A minibinder on the helices of a FlxA-like protein

The surface our binder covers is long and mostly helical, with leucines, isoleucines and methionines set among many glutamines and a scattering of charges. It belongs to a FlxA-like family protein from Duganella, and our sequence may be just one domain of it.

The target reads: MLSGISGGMRGGTDNVGSQNLISRIQTQIKGLRKQLTALQKQLQEVTDPEERKMLMKQIQDLQQIIQMMEQQIAQIQANDLRKAAMRERAQQAQK

The starting binder, 82 residues long, reads: QLKLDDAEIETLREFFEMMRDFFKTNNEILNEIMSGDDPDGEDDVLYFMNQTMKMAMIFFKLFIQRFRVRRRSRRRRRRARA

Predicted complex (target, then binder):
Amino acid sequence: MLSGISGGMRGGTDNVGSQNLISRIQTQIKGLRKQLTALQKQLQEVTDPEERKMLMKQIQDLQQIIQMMEQQIAQIQANDLRKAAMRERAQQAQK
Amino acid sequence: QLKLDDAEIETLREFFEMMRDFFKTNNEILNEIMSGDDPDGEDDVLYFMNQTMKMAMIFFKLFIQRFRVRRRSRRRRRRARA
């Protein structure tokens, strides 16, 4: 056990850190979805064509940010899976 | 003319709070990736840095667009009354 793994893998808070990051991103997404709903309601009330066009662009941009934040969560989860797979292979190699 | 009303001030505060939380979260993501010894870590850092820059650009665009829409509505109302 002492030999074999050197490289600074210290897993003390790794899972807690990733869960905190994901929870914070999810909270940000929740707040952005509330703003998205408010913009969609505002769009129902506005009749001027130029104001409607600007609101539609804002809705699209907000949806893009939410999608990118969801992609960040998926990437964090993929990184966690890679780290777990690398630990598994390292343990197997010791034998 | 150049004074901000209460609603405009609140919009600015909300924008800065979102930006602060966004940069704080992305800095923590980078720290998590850089603390590992994953051989793909450099590509992940580039991915998250690029994503951070893109999202920051969209946030600034959203702020400008919301501010311009409010100014445009005020100007139109004043013309209609004249």

The binder meets the target with two helices and the loop between them. Every structure and outcome here is a computed prediction, with no affinity measurement behind it. Each mutant is made from, and compared with, the best design so far, which we call the working design. Mutations always belong to the binder.

Here Q51->E/L62->H lowers predicted binding sharply. Both positions are in the second helix, where Q51 grazes the target's M68, Q71 and Q72, and L62 rests against the target's Q58, D61 and L62. The mutant cannot be placed on the target with any confidence, so we have no new contacts to read. The added charge or the rigid ring could be responsible, and we keep neither.

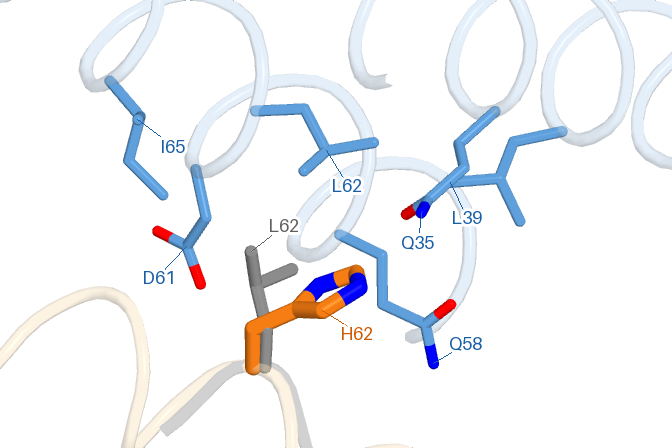
Binder L62->H near the target's Q58, D61 and L62, with the old side chain gray, the new one orange and target residues blue. In every panel, a dashed line is a polar contact in that particular model; the discussion ignores those that don't recur across predictions.

We try I29->L/Y47->S/I58->M, and modelled binding drops. L29 in the first helix still meets the target's L21 and I76, and M58 in the second still meets the target's D61, Q64 and I65. Serine, however, gives up the tyrosine's contact with target Q75, and the binder's D40 loses its salt bridge to target R82. The missing ring is a plausible cause, though it is not tested alone. The starting design stays.

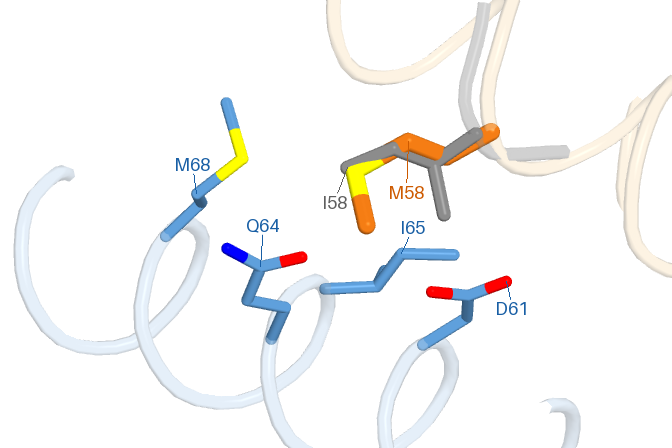
Binder I58->M beside the target's D61, Q64, I65 and M68.

With N26->R/E32->I/L62->Q, the binder is expected to bind about as before. In the first helix, arginine gives up the hydrogen bond from N26 to target Q72, and I32 only skims the target. Q62 still lies against the target's Q58 and L62 and adds a hydrogen bond to the Q58 backbone, so this site can apparently accept a flexible polar side chain. Gains and losses may cancel, and nothing is carried forward.

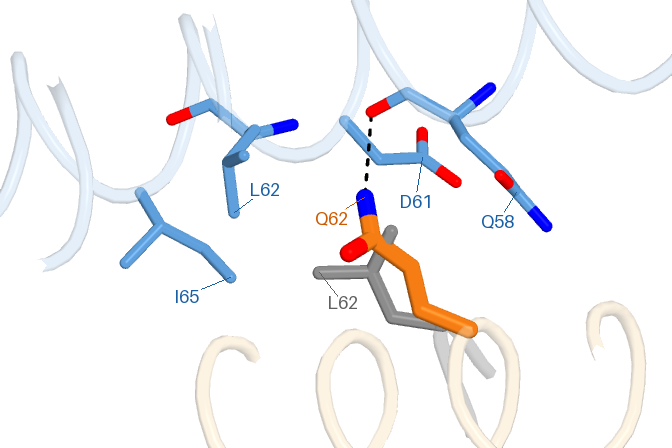
Binder L62->Q among the target's Q58, D61, L62 and I65.

Predicted binding after L4->Q/Y47->F is improved. Position 4, in the first helix, has no lasting contact with the target either way. At 47, dropping the hydroxyl preserves the ring, which now lies against target Q71 as well as Q75. Glutamine offers methylene groups and a flat amide that can suit an aromatic neighbor. That makes F47 the likelier contributor, but the two come together, and both enter the working design.

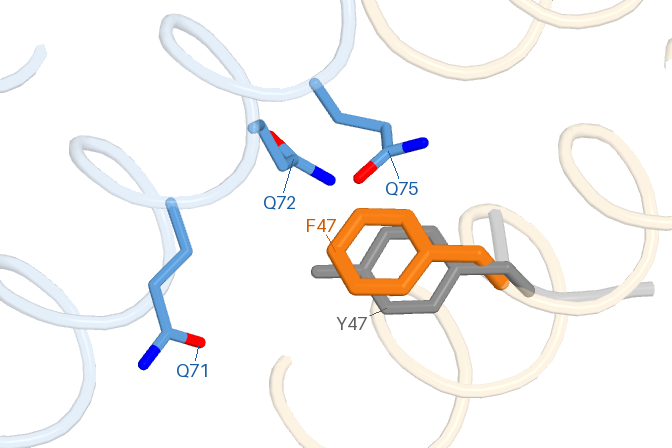
Binder Y47->F with the target's Q71, Q72 and Q75.

Here E32->A/Q51->N weakens computed binding. E32 only brushes target K83, and alanine makes no stable contact. In the working design, Q51 leans on target M68 and hydrogen-bonds to target Q71. Asparagine, one methylene shorter, hardly reaches either. Lost reach may matter in this setting, and we set the pair aside.

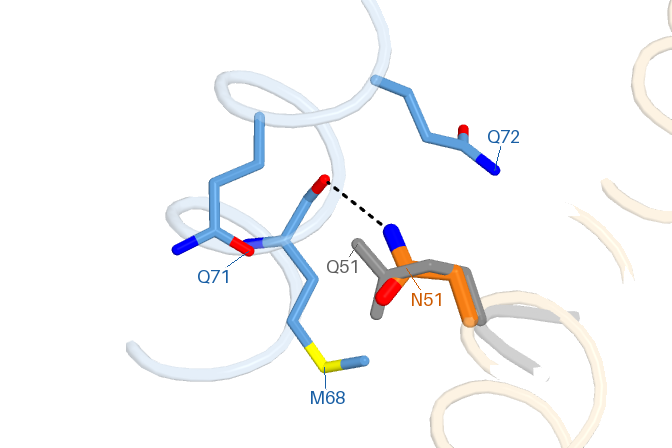
Binder Q51->N facing the target's M68, Q71 and Q72.

We try E32->A/D44->Q/R66->K, and binding rises in the model. A32 again stays clear of the target, so it is compatible with a gain. Early in the second helix, Q44 keeps the aspartate's hydrogen bonds to the target's Q75 and N79, and its longer chain settles against N79. It gives up the salt bridge to target R82, but the binder's loop residue D38 forms one. Further along, K66 hydrogen-bonds to target Q35, where arginine reached the target's Q42 and Q58. Neutral glutamine may suit the amide-rich patch around position 44, and all three mutations are kept.

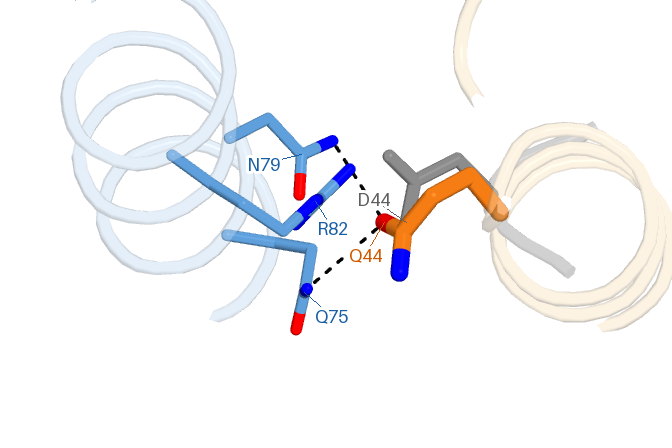
Binder D44->Q near the target's Q75, N79 and R82.

With D21->Q/F22->I/R68->Y, the binder is predicted to bind more readily. In the first helix, position 21 keeps its backbone hydrogen bond to target Q28. Next door, phenylalanine rested only on target M69, whereas isoleucine also meets the target's Q28 and L32. In the second helix, Y68 lies on target M54 as arginine did. The compact, branched I22 may fit better between the target's helices, though we cannot separate its share. All three join the working design.

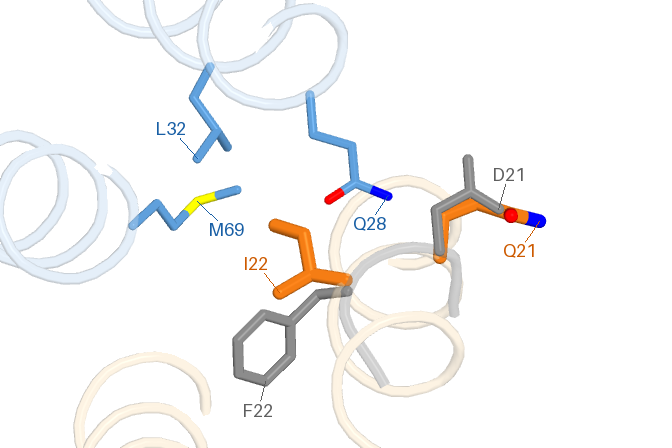
Binder F22->I and D21->Q with the target's Q28, L32 and M69.

Modelled binding after N26->Y/K66->H is greatly reduced. Tyrosine still hydrogen-bonds to target Q72, and even adds packing against that residue and target I25. Histidine loses the hydrogen bond that K66 now makes to target Q58, while the binder's I22 and F47 each lose some packing. A stiff ring at 26 might disturb its neighbors, but these contacts do not fully explain so large a fall. We keep N26 and K66.

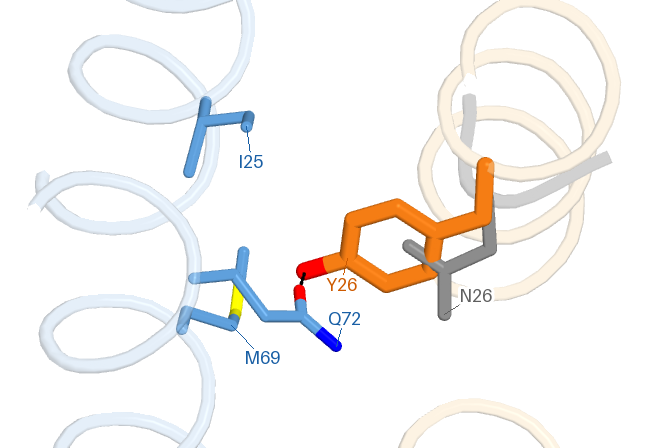
Binder N26->Y beside the target's I25, M69 and Q72.

Here E14->K/Q21->N keeps predicted binding roughly steady. E14, in the first helix, scarcely touches target Q35, and lysine finds no regular partner. N21 retains the backbone hydrogen bond to target Q28, as aspartate and glutamine both did. These positions seem to tolerate such polar swaps, and the working design is unchanged.

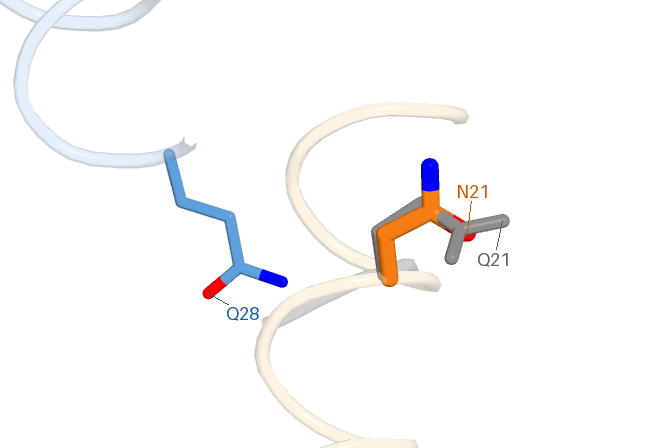
Binder Q21->N next to the target's Q28.

We try P39->M/L62->F, and computed binding falls. The loop proline sits against target M86, which methionine only grazes. F62 stays on target Q58 but trades the target's D61 for its L39, and the binder's K66 loses its hydrogen bond to Q58. Losing proline may loosen the loop, or the ring may fit poorly at 62. Neither mutation is retained.

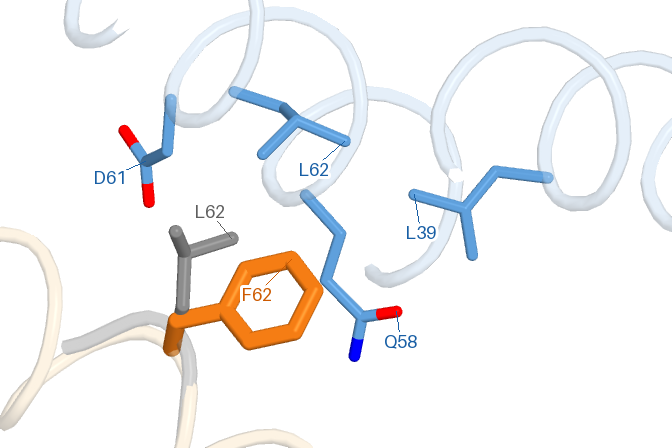
Binder L62->F among the target's L39, Q58, D61 and L62.

With I58->L/R76->K, the binder is expected to bind more readily. L58 covers the same target residues as isoleucine, namely D61, Q64 and I65, and leucine generally sits more comfortably in a helix. Near the end of the second helix, R76 lay against target D48 and formed a salt bridge with target E51. Lysine forms salt bridges with both, which suits this acidic corner. Either change could help, and both go forward.

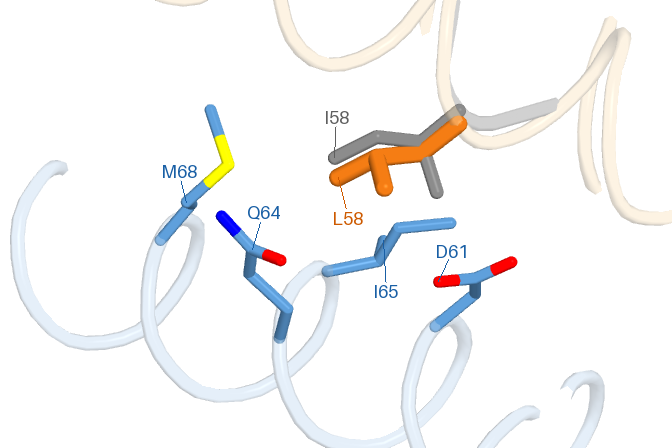
Binder I58->L against the target's D61, Q64, I65 and M68.

Predicted binding after Q51->N/Q65->R/Y68->I is reduced. This time N51 keeps the glutamine's contacts with the target's M68 and Q72, and I68 still rests on target M54. In the second helix, Q65 lay across the target's M54, K57 and Q58, hydrogen-bonding to the Q58 backbone and to D61. Arginine gains a salt bridge to target D61, but loses M54 and the backbone bond, and brings positive charge close to target K57. That exchange may be unfavorable, and we discard the mutant.

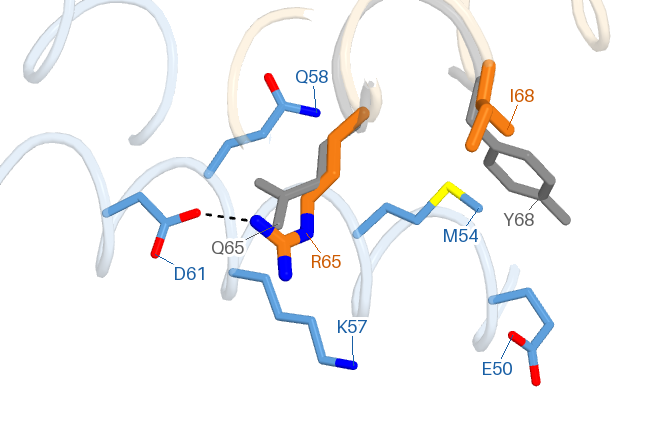
Binder Q65->R and Y68->I with the target's E50, M54, K57, Q58 and D61.

Here E28->D/Q51->N/Q65->S leaves modelled binding about level. In the first helix, D28 preserves the salt bridge to target R24. N51 holds on to target M68, and the small S65 hydrogen-bonds to target Q58 and the backbone of target M54. So asparagine at 51 does not always bring a loss, and a neutral polar residue seems adequate at 65. The working design stays as it is.

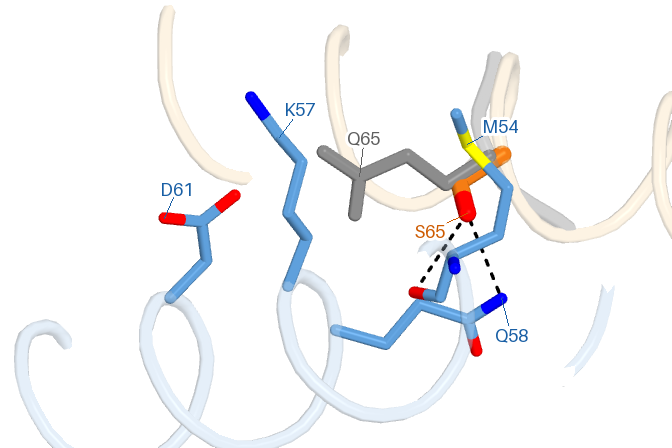
Binder Q65->S near the target's M54, K57, Q58 and D61.

We try F48->N/L62->T, and predicted binding drops steeply. F48, in the second helix, lies across the target's Q72 and Q75, while asparagine keeps only Q72. T62 leaves target D61 for target M54. The whole binder shifts, and its first helix loses packing on the target's R24, L32 and Q35. Shrinking two hydrophobic side chains at once probably removes support for the original placement, so we keep F48 and L62.

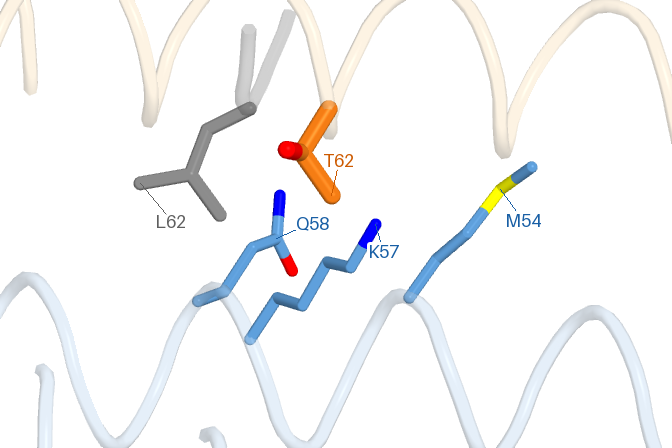
Binder L62->T with the target's M54, K57 and Q58, the old binder overlaid on the new pose.

With D38->S/Q44->K, the binder is expected to bind far less readily. Serine abandons the loop's contacts through D38, a salt bridge to target R82 and packing on target K83. K44 keeps target N79, but loses the hydrogen bond to target Q75 and places a positive charge near R82. The binder's P39 also comes off target M86. Both mutations make the binder more positive opposite a basic patch, a likely reason for the loss, and both are dropped.

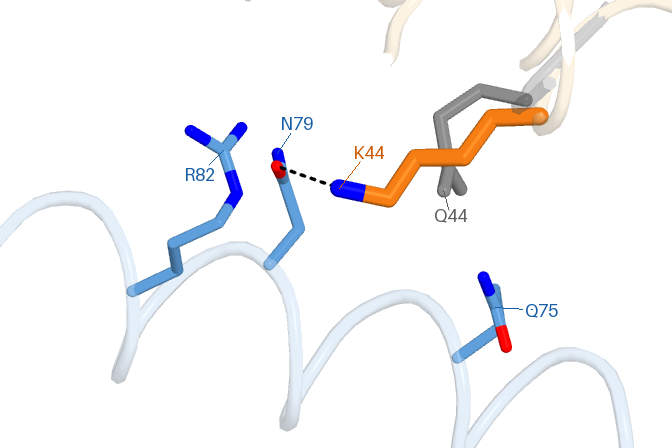
Binder Q44->K beside the target's Q75, N79 and R82.

Computed binding after Q21->L/E28->Y is much reduced. Leucine trades the backbone hydrogen bond to target Q28 for packing on the target's R24, I25 and Q28. Tyrosine gives up the salt bridge to target R24 and lies against the target's S18, L21 and I76. The binder moves, and its F15 and M18 leave target Q35. The new hydrophobic contacts may pull the first helix out of register, and we keep neither mutation.

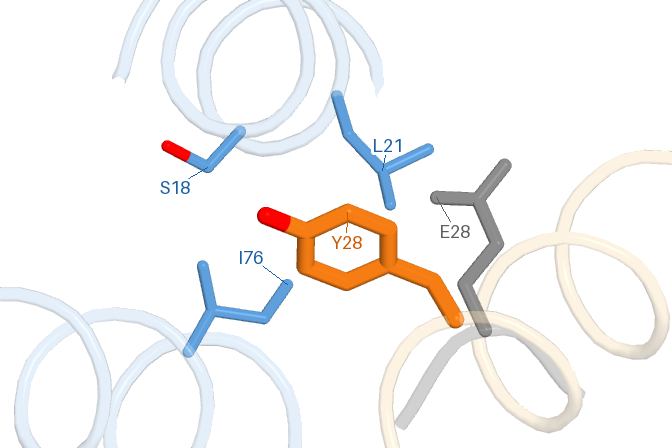
Binder E28->Y with the target's S18, L21 and I76, the old binder overlaid on the new pose.

The best design overall is therefore the one that took up I58->L/R76->K, on top of L4->Q/Y47->F, E32->A/D44->Q/R66->K and D21->Q/F22->I/R68->Y. It is predicted to bind far better than the start, with a confidently modelled interface.

Its sequence is: QLKQDDAEIETLREFFEMMRQIFKTNNEILNAIMSGDDPDGEDQVLFFMNQTMKMAMLFFKLFIQKFYVRRRSRRKRRRARA

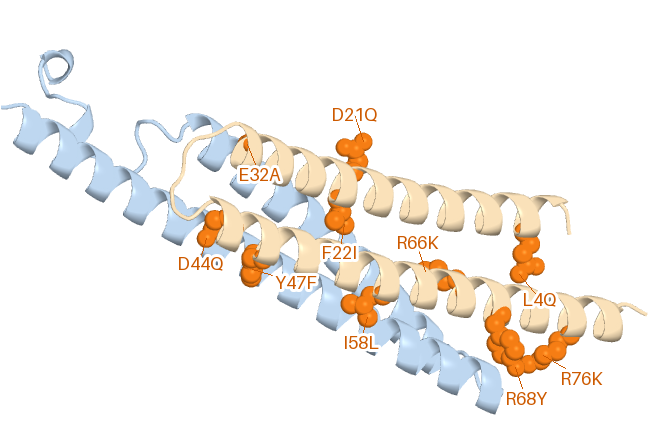
The final complex, with the target pale blue, the binder pale orange and side chains that differ from the start as orange spheres.

So what does this target want? Remembering that every mutant combines changes, the predictions favor a long hydrophobic contact. On the binder, that means M18 and I22 against target L32, phenylalanines at 47 and 48 over the target's Q72 and Q75, and M55, L58 and F59 along the target's I65, M68 and M69. Leucine suits binder position 62, where glutamine is tolerated, while mutants carrying histidine, phenylalanine or threonine there all fare worse.

Around this, the predictions favor neutral polar side chains at binder positions 21, 26, 44, 51 and 65, and matched charges at the edges. The binder's acids at 28, 38 and 40 face the target's R24 and R82, and its R72 and K76 face the target's D48 and E51. They argue against shrinking the rings at 47 and 48, bringing positive charge close to the target's K57 or R82, and trading the first helix's polar contacts for bulky side chains, even when those add packing.